Mutating an antibody Fv against a Corynebacterium Cys-tRNA deacylase

A loop aspartate, flanked in sequence by an alanine and a phenylalanine, offers its negative charge to an antibody on the surface of the Corynebacterium Cys-tRNA(Pro)/Cys-tRNA(Cys) deacylase. The site around it combines loops, charged helical faces and a few strand residues. All structures and binding changes described here came from computational prediction, and none was observed in an experiment.

Target sequence: MKKIPKTNAMRKLDKLKLDYSTSSYDAKDGVDALHVANSLGVPSKKIFKTIVLEGPHKQHFVAVLSADHELALKKVAAHFGVKNVQLFPWRELKALTGYIRGGCSPIGMKRQFPTVIDDVAKNQDTIYVSAGEIGTQIVLAPETLAHAVSADFAEIRRKKSP

Starting Fv: VH: EVQLVESGGGLVQPDGSLRLSCAVSGYSLTNYSKWNWIRQAPGKGLEWVASVDNNGRTNYNPSVKGRITISRDDSKNTFYLQMNSLRAEDTAVYYCARTNYLNGYRVLDVWGQGTLVTVSS VL: DIQLTQSPSSLSASVGDRVTITCRASQSLDLVNYNELNWYQQKPGKAPKLLIYAASNLQSGVPSRFSGSGSGTDFTLTISSLQPEDFATYYCQQISVFSVTFGQGTKVEIK

Predicted structure:
């Protein structure tokens, strides 16, 4: 008998009747995206980080970005029509989202925040995001993620030099 | 500054086809906005028809799916509405409009002047 | 899909009157796909113009006699003291990543 405890992220996907699978990794050596990629035996371009941001007047935003890229804060601010955004302090993450660092899912936060996914995600048939607990990833189509969290796709990554 | 101008309207016979154009100036279609067609039958309310984003992702009102296609040409900074199998109920003024964020919220912030499509009996 | 029902379909009022227009969503806008509820004004022969965004925020340049309120399924546009230039049709609108829906409109006529 196989039973995997459902996280808030998984329960939201189930409620929305959206297709996903899960994949587990050994977290003993770390929870960063490159460790996750190595542990799962998948290219790091398929591993997507969830980055929580704070804008003017205590607005909060969520950016979903491949492990292979660095976030362009000015592009996120421009996307949402706000003056600026900054990284949200990790020590306060659980109070805002219900998730801890290393286990922050874009899905199933305590409340819904405006979310943007880096458009490079559309190059993948499936991507990996945190399931909301350390050691477990949700595997789903980028379009399924966008539906689940009402996200846009936009270029939010820093460009690499040619 | 940003301006949207519809063209291609006119009189068309039932079951005919027509392509509408929305020329955009003062803003690139490749920027992070969505582009919409909204129509209004004479004496009636507004009805959203279709949208296309900066990545070519499209969404349609279910009432028009299968007969109507939205597309874009970034080199001409123009997006289009291809309408096939036209019916009398497609008679309307067709507006193009931009979806943008205002302080983190989605709005239709810029509209064109509209172009009239008449499907004759 | 979300349907928006406005009430009334039309009304007549005098200059200086308080006017209230309601918009009801077929399902809560707080829960599904991060929906925004906006209000637009349309004068005859013109394209619509944004008045209120995200239920209660006044667009720049819109007179303060306009206000919006509501959440969930029930939303209200109020004109506190009707002016001659407010003769128009008003639409509520939901907008999400995937779709846009308008209410059927409310025509405001001056008595």
């Amino acid at each position: 008998m196989k039973k995997i405890p459902k996280t808030n992220a998984m329960r939201k996907l189930d409620k929305l009747k959206l297709d996903y699978s899960t994949s587990s990794y050994d977290a003993k050596d770390g929870v960063d995206a490159l460790h996750v990629a190595n542990s799962l035996g998948v290219p790091s371009k398929k591993i997507f980080k969830t980055i929580v941001l704070e804008g003017p007047h205590k607005q909060h935003f969520v950016a979903v970005l491949s492990a292979d890229h660095e976030l362009a804060l000015k592009k996120v601010a421009a996307h949402f029509g706000v003056k600026n955004v900054q990284l949200f302090p990790w020590r306060e993450l659980k109070a805002l989202t219900g998730y801890i660092r290393g286990g922050c899912s874009p899905i199933g936060m305590k409340r819904q925040f405006p979310t943007v996914i880096d458009d490079v995600a559309k190059n993948q048939d499936t991507i990996y995001v945190s399931a909301g607990e350390i050691g477990t990833q949700i595997v789903l189509a980028p379009e399924t993620l966008a539906h689940a969290v009402s996200a846009d796709f936009a270029e939010i990554r820093r460009k690499k030099s040619p | 500054e940003v301006q949207l101008v519809e063209s291609g309207g006119g009189l068309v016979q039932p079951d005919g086809s027509l392509r509408l154009s929305c020329a955009v100036s003062g803003y690139s279609l490749t920027n992070y906005s969505k582009w919409n067609w909204i129509r209004q039958a004479p004496g009636k309310g507004l009805e959203w028809v279709a949208s296309v984003d900066n990545n070519g992702r499209t969404n349609y009102n279910p009432s028009v799916k299968g007969r109507i296609t939205i597309s874009r040409d970034d080199s001409k900074n123009t997006f289009y509405l291809q309408m096939n199998s036209l019916r009398a109920e497609d008679t309307a003024v067709y507006y193009c409009a931009r979806t943008n964020y205002l302080n983190g919220y989605r709005v239709l912030d810029v509209w064109g002047q509209g172009t009239l499509v008449t499907v004759s009996s | 899909d979300i349907q928006l029902t406005q009430s009334p379909s039309s009304l007549s009022a005098s200059v200086g009157d308080r006017v209230t227009i309601t918009c009801r969503a077929s399902q809560s806008l707080d829960l599904v796909n991060y929906n925004e509820l906006n209000w637009y004004q349309q004068k005859p022969g013109k394209a619509p113009k944004l008045l209120i965004y995200a239920a209660s925020n006044l667009q720049s340049g819109v007179p303060s006699r306009f206000s919006g309120s509501g959440s969930g399924t029930d939303f209200t546009l109020t004109i506190s003291s009707l002016q001659p230039e407010d003769f128009a049709t008003y639409y509520c609108q939901q907008i999400s990543v995937f779709s846009v829906t308008f209410g059927q409109g409310t025509k405001v006529e001056i008595k």

Residues are numbered sequentially along each chain, without an antibody numbering scheme. Antibody residues carry the label VH or VL, and unlabelled residues belong to the target.

In the starting model, VH Y101 hydrogen-bonded to that aspartate, D152, and rested against H79 and F80, while the backbones of VH N103 and VH G104 bonded to Q59 and F80. VH Y32 lay on A154 and E155, VH N55 bonded to the F153 backbone, and VH R57 paired with E143. Across the site, VL N33, VL Y34 and VL V97 gathered around S150, and VL F98 leaned on H147. Each mutant was made from the current lead, initially this design, and compared with it.

1. VH R57→S was predicted to strengthen binding. The CDR-H2 arginine had formed a salt bridge with E143, whereas the much shorter serine hydrogen-bonded to K122. Elsewhere, VH K34 gained a salt bridge with D152, so the benefit may have come partly from a small resettling of the Fv. This mutant became the current lead.

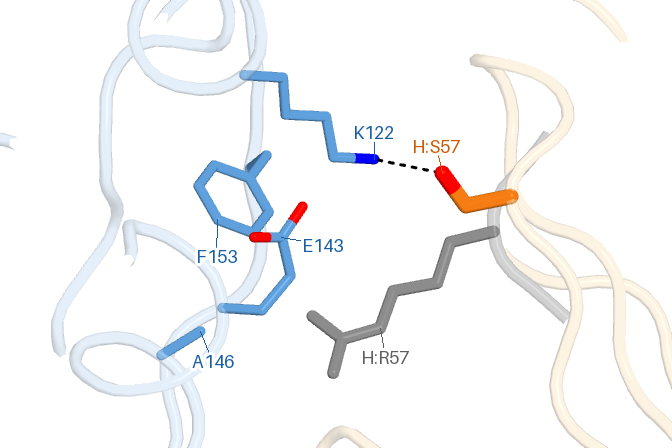
VH R57→S near K122, E143, A146 and F153, with the old side chain in gray, the new one in orange and target residues in blue. In every panel, a dashed line is a polar contact in that particular model; only those that persist from model to model count as bonds in the text.

2. VH N55→W was expected to reduce affinity. In the current lead, this CDR-H2 asparagine only grazed D119, K122 and F153. Tryptophan packed against D119 and K122, but a large ring is probably poor company for charged groups that prefer water or an opposite charge. The asparagine was kept.

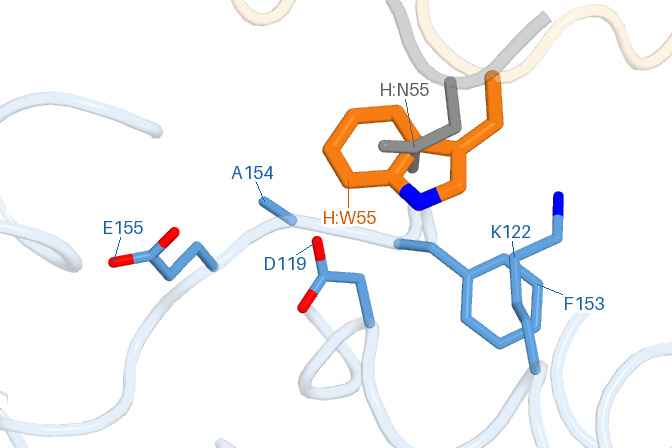
VH N55→W beside D119, K122, F153, A154 and E155.

3. VH N55→E was predicted to impair binding severely. The asparagine's light contacts gave way to a complex that could not be modelled with confidence, leaving no new contacts to interpret. Repulsion is a plausible cause, since glutamate would bring another negative charge close to D119 and E155. The mutation was dropped.

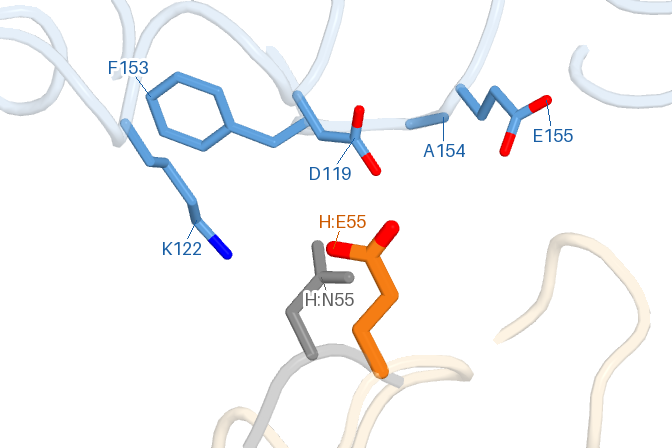
VH N55→E with D119, K122, F153, A154 and E155 around it.

4. VH S57→A/VL Y34→W was predicted to be strongly deleterious. Alanine lacked the hydroxyl that had bonded to K122 and made no stable contact. In CDR-L1, the tyrosine had packed against Q112, F113, P114 and S150 and hydrogen-bonded to the backbones of F113 and V149; tryptophan retained only the packing on Q112 and P114. Both positions lost polar contacts, so the damage could not be assigned to either alone. Neither mutation was retained.

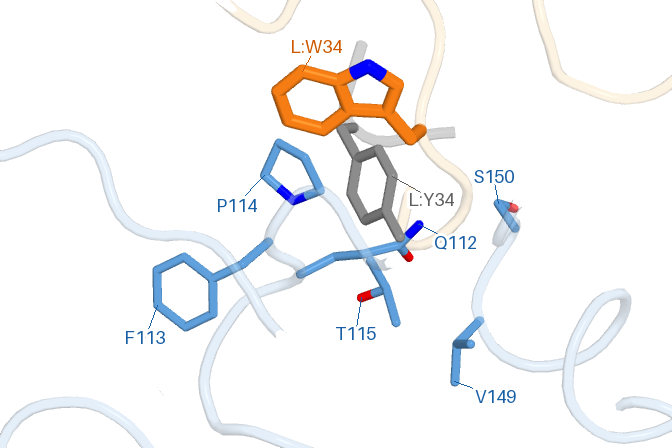
VL Y34→W among Q112, F113, P114, T115, V149 and S150.

5. VH K34→N was expected to hurt binding. The CDR-H1 lysine had reached D152 to form a salt bridge, while the shorter, uncharged asparagine found no lasting partner. This suggested that reach and positive charge were both useful here, and the lysine stayed.

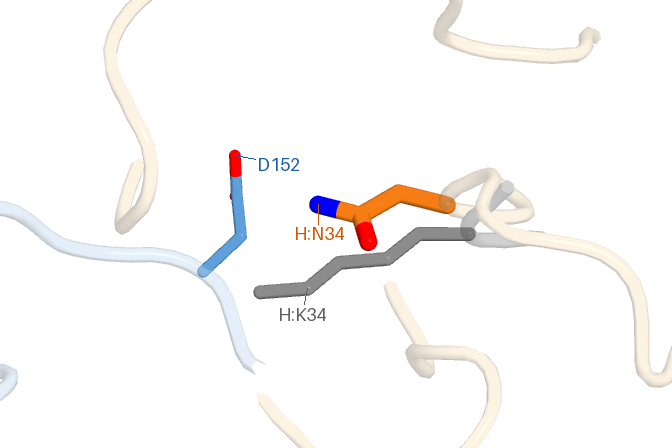
VH K34→N and the target's D152.

6. VH Y32→F/VL F98→S was predicted to weaken binding sharply. The CDR-H1 tyrosine had lain against A154 and E155 and bonded to the E155 backbone, and the CDR-L3 phenylalanine had packed on H147. With a hydroxyl removed from one and a ring from the other, no reliable pose emerged. Either loss, or both, could have been responsible, and the current lead was unchanged.

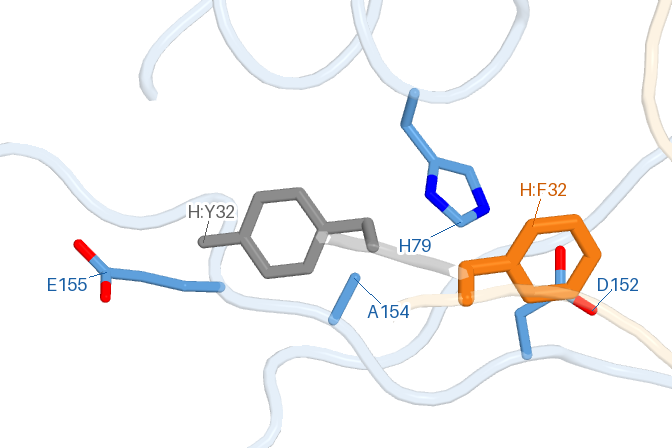
VH Y32→F near H79, D152, A154 and E155.

7. VL N33→G was expected to enhance affinity greatly. The CDR-L1 asparagine had only brushed S150 in the current lead, and glycine likewise barely reached Q112 and S150. The new contacts appeared elsewhere: VL L31 packed against K12, and VH Y101 hydrogen-bonded to H79. Glycine takes little space and permits backbone angles that other residues resist, so it may have let the loop settle more comfortably. This mutant became the current lead.

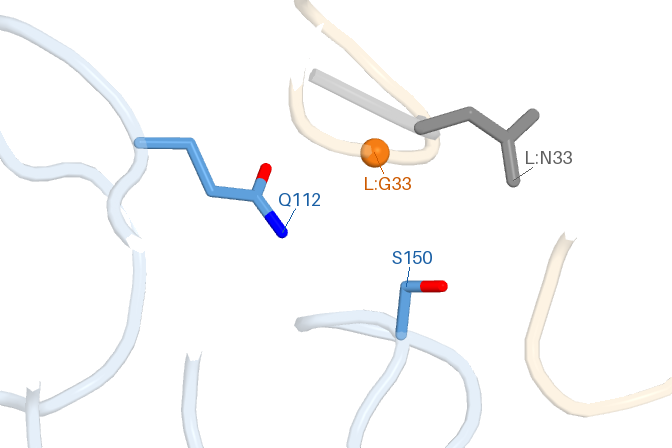
VL N33→G next to Q112 and S150.

8. VH G104→W was predicted to be highly deleterious. The CDR-H3 glycine had made a backbone-to-backbone hydrogen bond with F80, and the mutant could not be placed confidently on the target. Such a bond requires the two main chains to approach closely, which probably left no room for an indole ring. Glycine was retained.

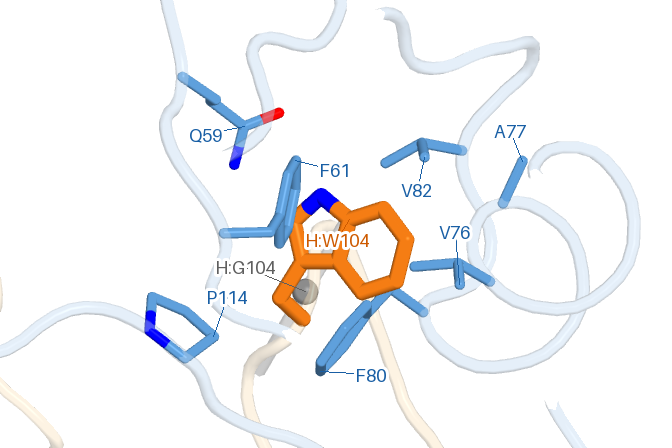
VH G104→W, laid onto the earlier design's pose, with Q59, F61, V76, A77, F80, V82 and P114.

9. VH Y101→R was predicted to be roughly neutral. The CDR-H3 tyrosine had packed on H79 and F80 and hydrogen-bonded to H79 and D152. Arginine preserved the packing and formed a salt bridge with D152, but lacked the bond to H79. VH N103 traded its backbone bond to Q59 for another hydrogen bond to that residue, and VL Y34 lost its bonds to the T115 and V149 backbones. Gains and losses apparently balanced, and the tyrosine stayed.

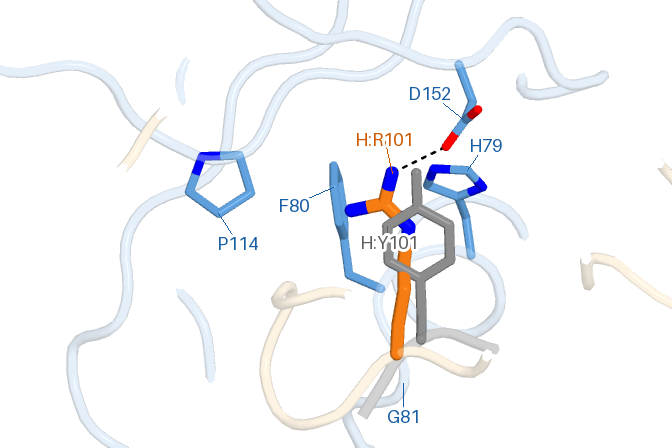
VH Y101→R among H79, F80, G81, P114 and D152.

10. VL F98→Y was expected to leave affinity about the same. Both rings packed against H147, and the added hydroxyl bonded to the E143 backbone. That bond may have done little more than replace one to water. The mutation was not carried forward.

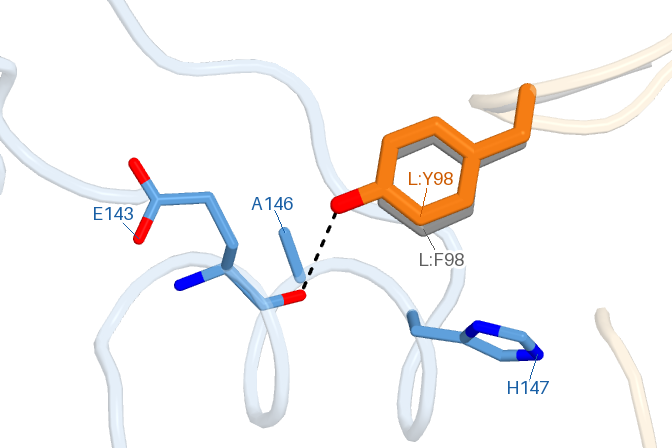
VL F98→Y alongside E143, A146 and H147.

11. VL Y34→E was predicted to impair binding heavily. In the current lead, the tyrosine nestled against Q112, F113, P114, V149 and S150 and bonded to the backbones of T115, V149 and S150. Glutamate held no consistent contact. VL L31 also let go of K12 and VH Y101 lost its bond to H79, although VH N55 now packed on K122. A carboxylate offers neither a flat ring nor a hydrogen-bond donor, which likely made it a poor fit for this recess. The mutant was set aside.

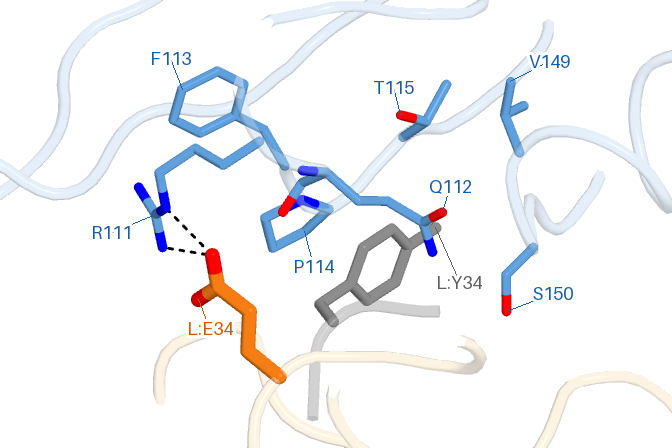
VL Y34→E with R111, Q112, F113, P114, T115, V149 and S150.

12. VH N55→K/VH S57→R was predicted to improve binding. The asparagine had scarcely touched K122, whereas lysine formed salt bridges with D119 and E155. The restored arginine replaced serine's hydrogen bond to K122 with packing on D119 and K122 and a salt bridge to D119, a different partner from its original E143. VH Y32 gained packing on A78 and H79, and VL V97 gained A146 while losing D152; VL Y34 lost its bonds to the T115 and V149 backbones. Positive charge seemed to suit this acidic patch, though neither mutation could be credited separately. The double mutant became the current lead.

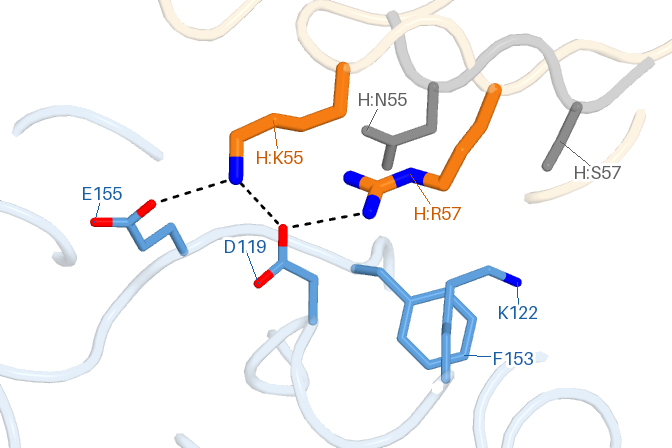
VH N55→K/VH S57→R facing D119, K122, F153 and E155.

13. VL G33→F was expected to reduce affinity steeply. Glycine had skimmed Q112 and S150, and the large ring managed only a faint contact with S150. VH Y101 gained packing on D152, VL V32 on S150, and VL Y34 bonded to the F113 backbone. However, VH K55 lost both its salt bridges and VH R57 its packing on D119. Bulk in CDR-L1 may have shifted the whole Fv enough to disturb CDR-H2, and glycine was kept.

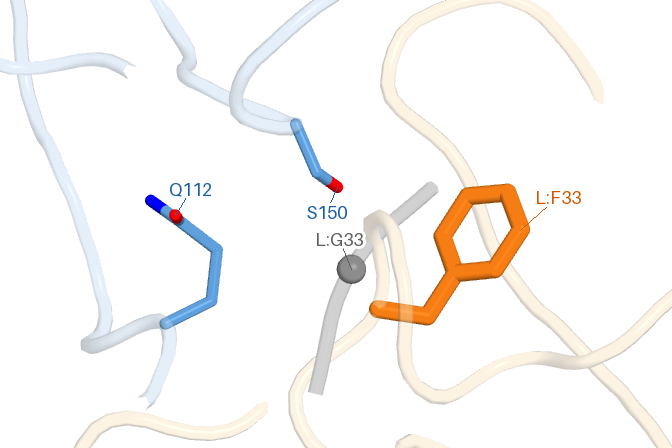
VL G33→F close to Q112 and S150.

14. VH N103→L was predicted to make little difference to binding. Asparagine and leucine made the same hydrogen bond to Q59 through their backbone, which probably explains why this CDR-H3 position accepted a nonpolar side chain. The current lead stood.

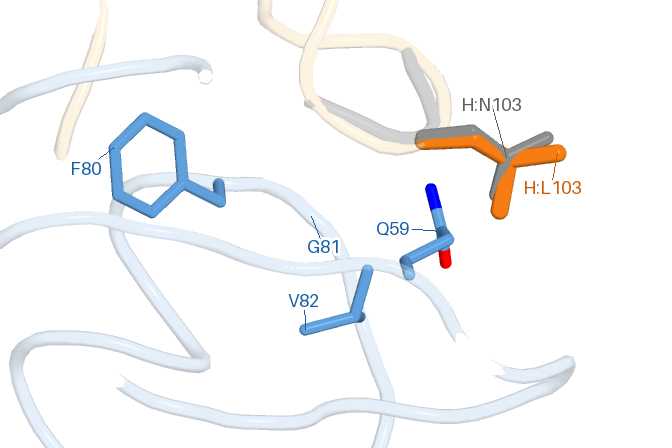
VH N103→L near Q59, F80, G81 and V82.

The best design was mutant 12, which had a confidently modelled interface and was predicted to bind far more strongly than the starting Fv. Because VH R57 had been restored, it differed from the start only by VH N55→K/VL N33→G.

Final Fv: VH: EVQLVESGGGLVQPDGSLRLSCAVSGYSLTNYSKWNWIRQAPGKGLEWVASVDNKGRTNYNPSVKGRITISRDDSKNTFYLQMNSLRAEDTAVYYCARTNYLNGYRVLDVWGQGTLVTVSS VL: DIQLTQSPSSLSASVGDRVTITCRASQSLDLVGYNELNWYQQKPGKAPKLLIYAASNLQSGVPSRFSGSGSGTDFTLTISSLQPEDFATYYCQQISVFSVTFGQGTKVEIK

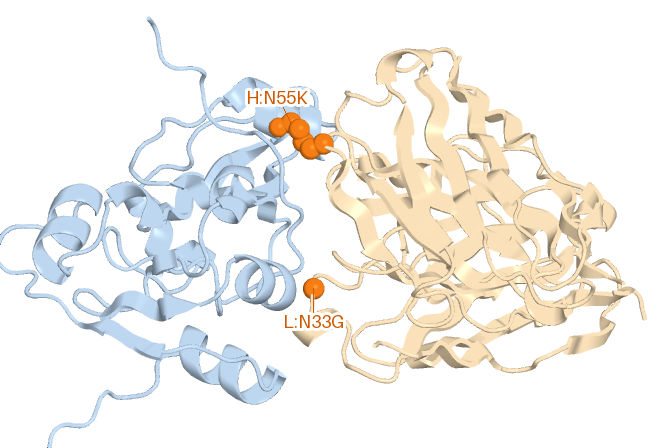
The final complex, with the target in pale blue, the Fv in pale orange and side chains that differ from the start as orange spheres.

For this target, the predictions favored positive charge facing the acidic residues: VH K34 at D152, and the pair VH K55 and VH R57 at D119, with the lysine also reaching E155. VH R106, which was never mutated, also paired with D152 and bonded to S150 in the final model. Tyrosine suited VL 34, against Q112, F113 and P114, while VH 101 accepted tyrosine or arginine over H79 and F80, and VL 98 accepted phenylalanine or tyrosine on H147. VH Y32 near E155 and VL L31 against K12, K15 and L16 added packing, though neither was tested alone.

The predictions also favored glycine at VL 33, apparently to let CDR-L1 settle, and at VH 104, where the backbone met F80; VH 103 was more tolerant. They argued against large rings at those glycines or at VH 55, against glutamate at VH 55 or VL 34, and against giving up the lysine at VH 34.